Student: The target is the iron-sulfur cluster insertion protein ErpA from Clostridia: MKNVTMSEDAYNEFKAFLDESKVEGYNIRINFAGQSCSGPAFNISVSEVKEDDVTEVINDITFIIEKNLIDQFGGFLVLSEQENEGKGLSLKPLIETESSCGSCGGGCH

The starting design is a 64-residue minibinder: RLRILRIRLRDRRRARRRIRRLIRQGFPFEYLVVYTDDVRAANRLFMELKEEFDFNILMLIKPQ

Backbone model:
Amino acid sequence: MKNVTMSEDAYNEFKAFLDESKVEGYNIRINFAGQSCSGPAFNISVSEVKEDDVTEVINDITFIIEKNLIDQFGGFLVLSEQENEGKGLSLKPLIETESSCGSCGGGCH
Amino acid sequence: RLRILRIRLRDRRRARRRIRRLIRQGFPFEYLVVYTDDVRAANRLFMELKEEFDFNILMLIKPQ
Repeated sequence: MKNVTMSEDAYNEFKAFLDESKVEGYNIRINFAGQSCSGPAFNISVSEVKEDDVTEVINDITFIIEKNLIDQFGGFLVLSEQENEGKGLSLKPLIETESSCGSCGGGCH
Repeated sequence: RLRILRIRLRDRRRARRRIRRLIRQGFPFEYLVVYTDDVRAANRLFMELKEEFDFNILMLIKPQ
């Protein structure tokens, strides 16, 4: 099972962003930032691998994810701008919790 | 050329105020790079911005 999936276009766009951001290395942690009404929110950081992490190596990029996040979200998709309907590079979980399910008992609809 | 907004996160409220100003002025950016050693503060800022603006922007957190 792959922990991170991306198309060739998504990789190229992601790599260009990292290069423009002048990261010192391609060790990129995926963070769960919180739950919003539109679903879980994720961002990324430059980090080192820690004991409870899993990794996914795609060419020269090492993605780092806490094992618990894989258990909860099944893995992650990195979508190119075009795959995201022109809205920029995005990061989404494989397991979609229904936006109205559990976390949105009164407000998501 | 990517449109990246770069912010040092010394005070979350100050950073949020600056980003809000730029968004209201229509300053184009597709990416946000935040410099901080405090990932929790960066995550809080990110969630506050998403709640206020419903923006779809990838944030990269870098150490200071």

Where do they meet?

Tutor: The binder's third strand pairs with the backbone of target Ile44 and Val46. Its sheet covers target Phe17, and its second helix lies against target Ala33 and Ala41. The structures, and any gain, loss or preservation of binding, are computed rather than measured. Each mutant is compared with the reference, the best design so far.

Student: What do N43K, L58F and I61V do?

Tutor: Predicted affinity falls. Binder Lys43 loses the hydrogen bond to target Asn43, although Phe58 reaches further, to target Phe14 and Ser90, and Val61 preserves the strand pairing. The lost bond may outweigh the added packing, but the replacements are not separated.

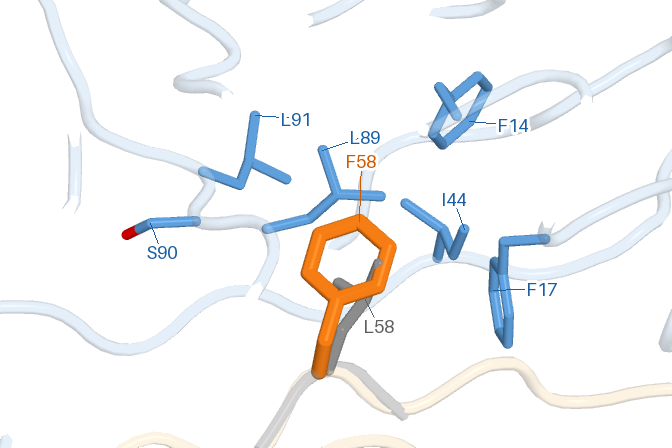
L58F beside target Phe14, Phe17 and Leu89, with the old side chain gray, the new orange and target residues blue. Here and below, any dashes link polar atoms that lie close in one sampled model; the text counts only contacts that most of the models share.

Student: And L2M, M47H and L58M?

Tutor: This mutant is predicted to bind more tightly and becomes the reference. In the helix, His47 trades some packing for a hydrogen bond to the backbone of target Gln35. Met2 keeps leucine's contacts, while Met58 adds target Ser90. Nearby, binder Asn56 gains hydrogen bonds to target Asn84, Gly88 and Leu89, so flexible methionine may help this region settle.

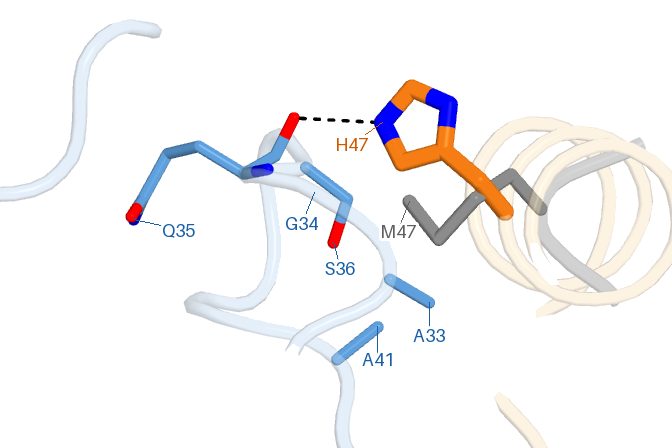
M47H with target Ala33, Gly34 and Gln35.

Student: What about D11S, F46M and H47M?

Tutor: Together they are predicted to be neutral, so the reference stays. Met47 gives up the backbone bond but recovers packing against target Ser36 and Ala41, perhaps an even exchange. Met46 covers the same patch as phenylalanine, and loop position 11 has no lasting contact either way.

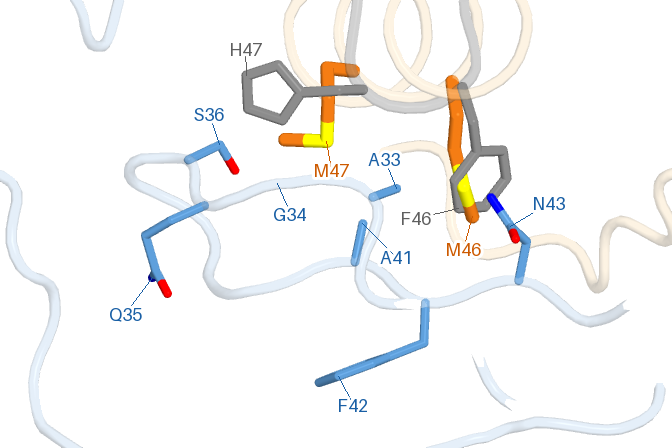
H47M and F46M with target Ala33, Ser36, Ala41 and Phe42.

Student: How do M2H, M59S and K62L fare?

Tutor: They bring a predicted loss. His2 no longer rests on target Phe17, Ser59 keeps its strand pairing but leaves target Asn43, and Leu62 cannot make lysine's hydrogen bonds to the backbone of target Ser21 and Lys22. Losing the packing of both methionines is a plausible cause.

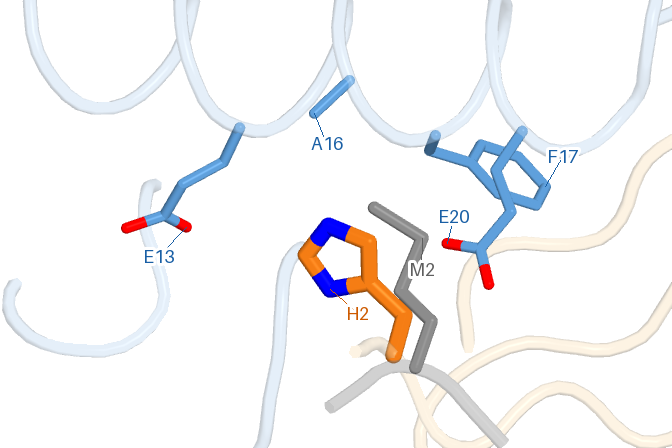
M2H near target Ala16, Phe17 and Glu20.

Student: What happens with P28R, A41E and N43S?

Tutor: Predicted affinity rises, and all three are carried forward. The smaller Ser43 still touches target Ala33 and hydrogen-bonds to target Asn43. Binder positions 28 and 41 make no stable contact before or after. Elsewhere, binder Glu51 gains a bond to the backbone of target Cys37, and Met58 reaches target Phe14. Contacts at the replaced positions do not explain the gain.

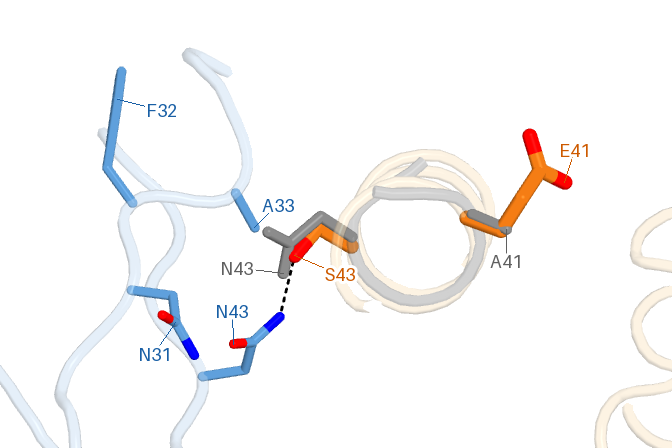
N43S and A41E with target Asn31, Ala33 and Asn43.

Student: And S43I, H47K and P63W?

Tutor: The mutant is predicted to bind more weakly. Ile43 has no polar group for target Asn43, and Lys47 loses target Ala33 and the bond to target Gln35. Trp63, like proline, only grazes target Val46, so it seems to offer little compensation.

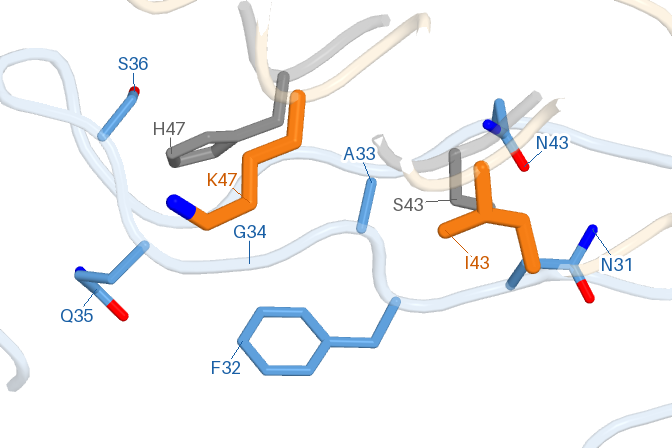
H47K and S43I with target Ala33, Gln35 and Asn43.

Student: What of M2G, N56R and I61N?

Tutor: Predicted affinity falls sharply. Gly2 has no side chain to lay against the target helix, Asn61 loses the strand pairing, and the binder shifts. Arg56 gives up most of asparagine's hydrogen bonds and brings a positive charge close to target Lys87. Any of these could contribute.

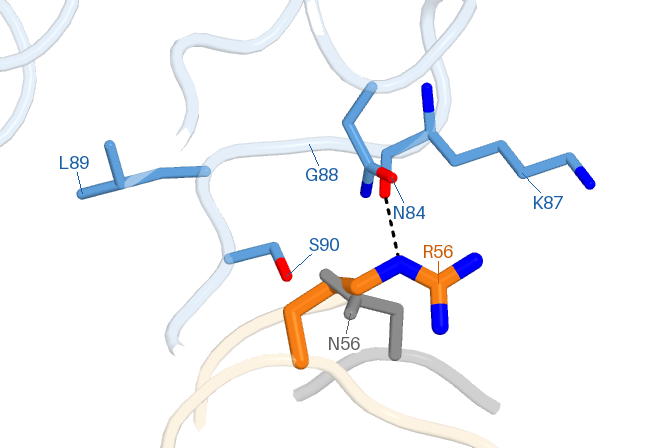
N56R among target Asn84, Lys87, Gly88 and Ser90.

Student: How about F46V, H47A and L60F?

Tutor: There is a large predicted loss. On the third strand, Phe60 adds contacts that include target Leu18 and Val23. However, Val46 and Ala47 only skim the surface that their larger predecessors cover, including target Ala33 and Asn43. Extra bulk on the strand apparently cannot make up for a poorly packed helix.

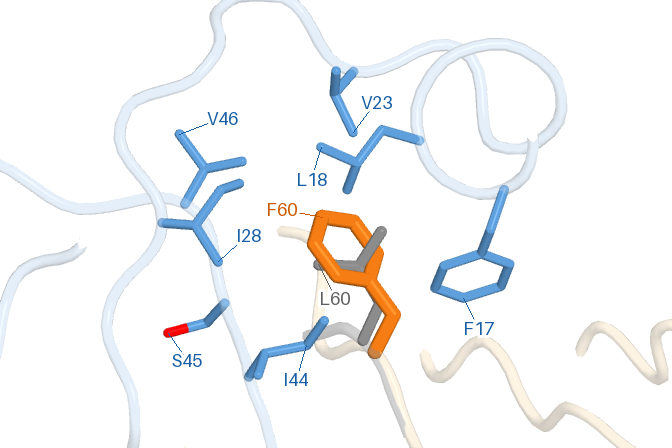
L60F with target Phe17, Leu18, Val23 and Ile44.

Student: What do S43N, H47M and M58P give?

Tutor: They are predicted to be deleterious. Binder Asn43 keeps serine's contacts and Met47 packs broadly, but Pro58 retains only target Leu89, losing target Phe14, Phe17, Ile44 and Ser90. Proline also lacks a backbone NH and suits strands poorly, making it the likeliest cause.

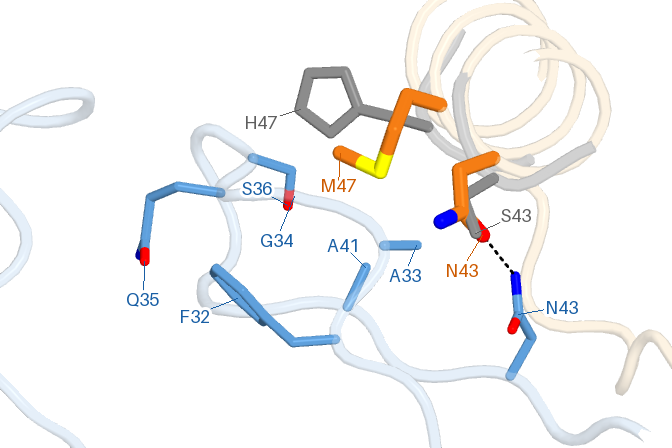
H47M and S43N with target Ala33, Gln35, Ala41 and Asn43.

Student: And V33T, N56E and M58I?

Tutor: By the model, this mutant is less likely to bind. Thr33, on the second strand, exchanges packing against target Phe17 for a hydrogen bond to target Ser21. Ile58 also leaves that ring, and Glu56 loses the backbone bonds to the target's Lys87 loop. One new polar contact seems a poor return.

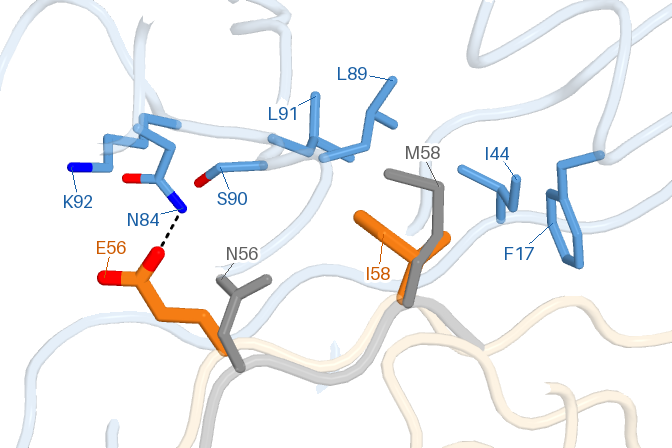
M58I and N56E with target Phe17, Ile44, Asn84 and Leu89.

Student: What about F46L, E51I and M58S?

Tutor: It is predicted to bind far more weakly. Ser58 bonds to the backbone of target Leu89 but abandons methionine's hydrophobic packing. Leu46 loses target Ala41 and Phe42, and Ile51 loses target Ser36 and Cys37. Both strand and helix probably lose grip.

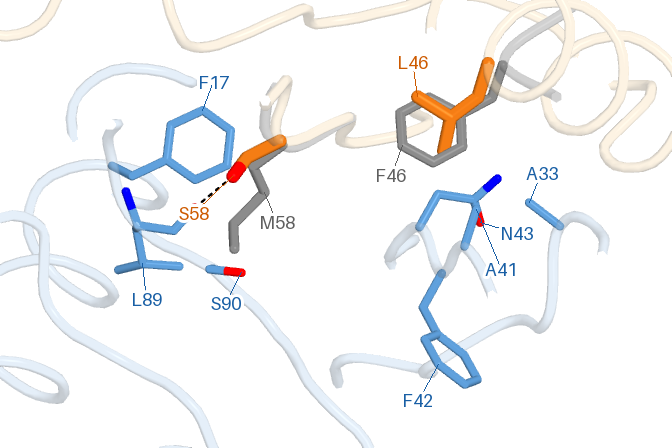
M58S and F46L with target Phe17, Phe42, Asn43 and Leu89.

Student: How do K50H, M59I and L60A compare?

Tutor: Predicted affinity falls steeply. The binder slips, with Ala60 taking over the pairing to target Ile44 and Val46, and Ile59 now facing target Phe17. His50 only brushes target Ala41, where lysine packs. The side chain of Leu60, which lies against target Phe17, may help hold the strand in register.

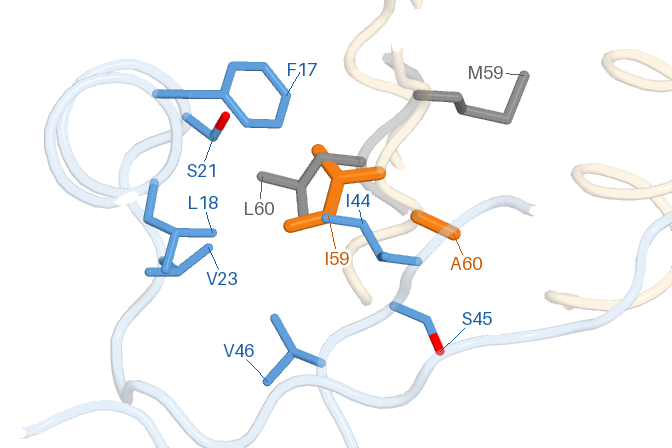
L60A and M59I near target Phe17, Ile44 and Val46, with the old binder laid onto the new pose.

Student: And F46R, K50R and E51D?

Tutor: These are predicted to be strongly deleterious. Arg46 and Arg50 bond to the backbone of target Phe42 and Ser38 respectively, but neither retains the packing against target Ala41. The shorter Asp51 loses the bond to target Cys37. This patch seems to prefer nonpolar coverage to added hydrogen bonds.

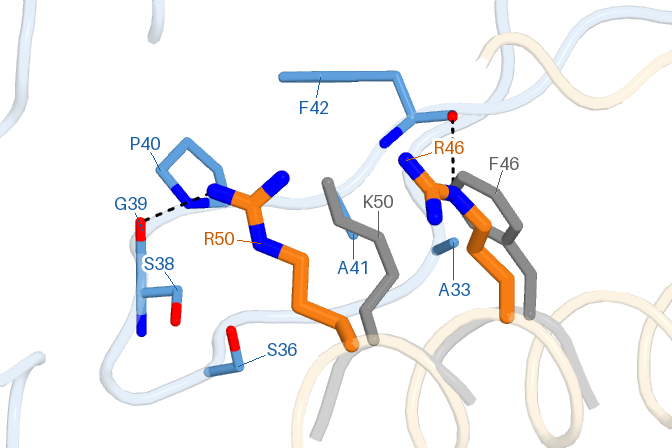
F46R and K50R with target Ser38, Ala41 and Phe42.

Student: What follows from N56W, M59T and I61S?

Tutor: The mutant is much less likely to bind, by the model. It cannot be placed reliably, so its contacts are unknown. In the reference, Asn56 bonds to a target loop while Met59 and Ile61 pair with the target strand, so changing all three may disturb both attachments.

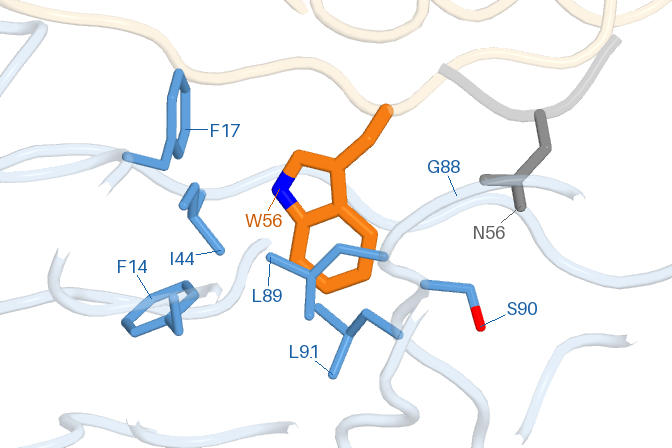
N56W near target Gly88, Leu89 and Ser90, with the mutant laid onto the reference pose.

Student: What about R6K, Y31I and E51D?

Tutor: The predicted loss is large. On the first strand, Lys6 lacks arginine's bond to the backbone of target Glu20. On the second, Ile31 loses target Leu89, while binder Ile4 and Val33 come away from target Phe17. Asp51 keeps the bond to target Cys37 here, which points toward the sheet replacements as the cause.

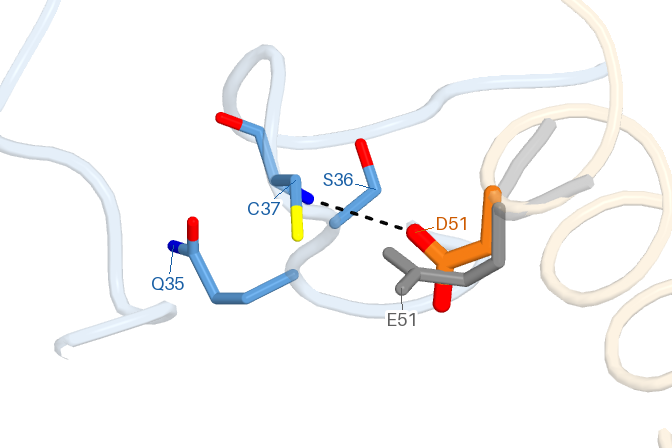
E51D beside target Gln35, Ser36 and Cys37.

Student: And I23V, H47M and K62I?

Tutor: The set is predicted to be beneficial and gives the new reference. Met47 again swaps a backbone bond for broader packing, reaching target Ser36 and Ala41. Ile62 drops lysine's hydrogen bonds, but neighboring Pro63 settles against target Val46. Position 23, in the first helix, makes no lasting contact. H47M also appears in mutants with no predicted gain, so it cannot take the credit alone.

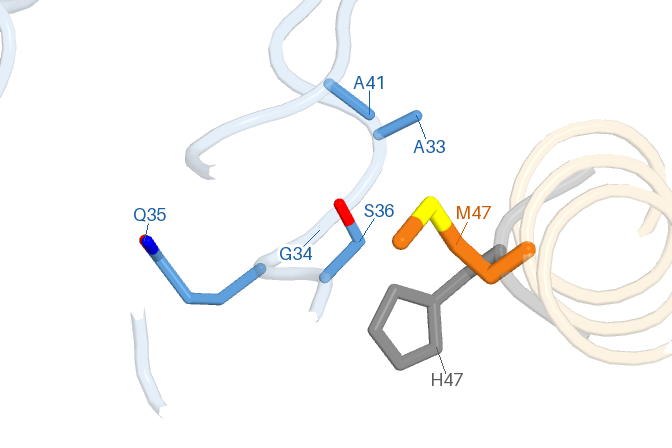
H47M with target Ala33, Gly34, Gln35, Ser36 and Ala41.

Student: How do M2R, S43N and M59F do?

Tutor: Predicted affinity falls. Arg2 stays against target Ala16 and Phe17 but loses target Glu20. Binder Asn43 and Phe59 keep their predecessors' partners, so the contacts explain little of this result.

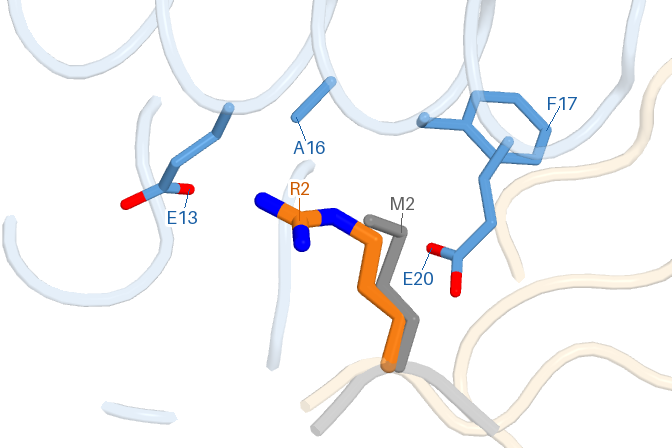
M2R with target Glu13, Ala16, Phe17 and Glu20.

Student: And M2R and S43N with M47A?

Tutor: This mutant is predicted to bind much more weakly. Although Arg2 forms a salt bridge with target Glu20 and binder Asn43 keeps its hydrogen bond, Ala47 loses all of methionine's packing, and Met58 leaves target Phe17. The previous mutant shares M2R and S43N, so the deeper loss suggests that position 47 needs a sizeable side chain, though position 59 also differs.

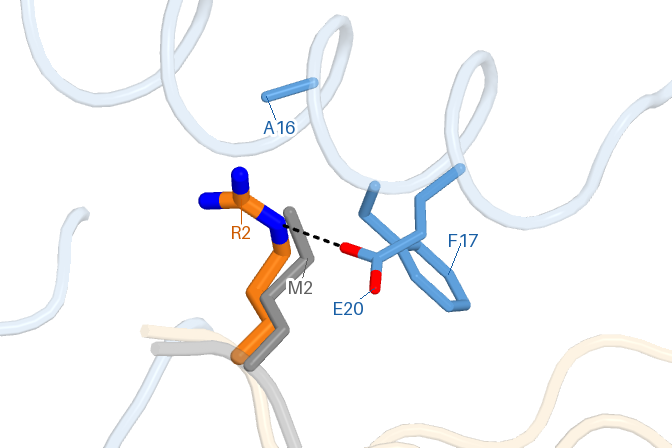
M2R beside target Ala16, Phe17 and Glu20.

Student: Which design is best overall?

Tutor: The reference that gains I23V, H47M and K62I: RMRILRIRLRDRRRARRRIRRLVRQGFRFEYLVVYTDDVREASRLFMELKEEFDFNIMMLIIPQ

Relative to the start, it carries L2M, I23V, P28R, A41E, N43S, L58M and K62I, with Met47 restored. It is predicted to bind far more tightly than the starting design, and its interface is modelled with confidence.

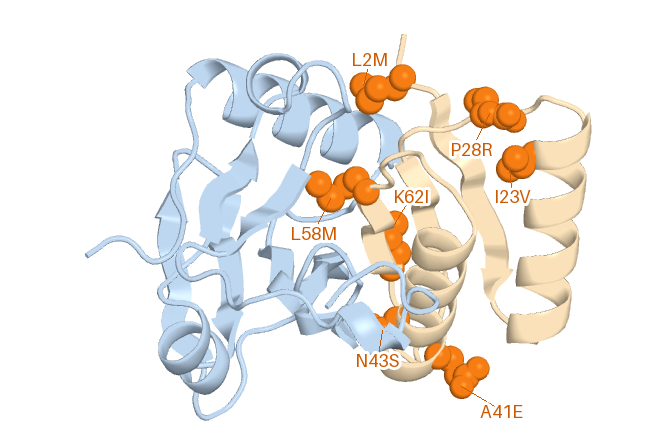
The final complex, with the target pale blue, the binder pale orange and side chains that differ from the start as orange spheres.

Student: So what does this target want from a binder?

Tutor: The predictions favor a strand paired with target Ile44 and Val46 through binder positions 59 and 61, beside a hydrophobic cover for target Phe17 made of binder Met2, Ile4, Tyr31, Val33, Met58 and Leu60. At the edges, they favor Arg6 and Asn56, whose side chains bond to the target backbone.

On the binder helix, they favor a small hydrogen-bonding residue at 43, a large hydrophobic one such as phenylalanine or methionine at 46, and methionine or histidine at 47 to cover target Ala33 and Gly34.

Because the replacements come in groups, these preferences are inferences. The predictions argue against small side chains at binder positions 46, 47 and 60, proline or serine at 58, bulk or charge at 56, and giving up central hydrophobic packing for an isolated hydrogen bond or salt bridge.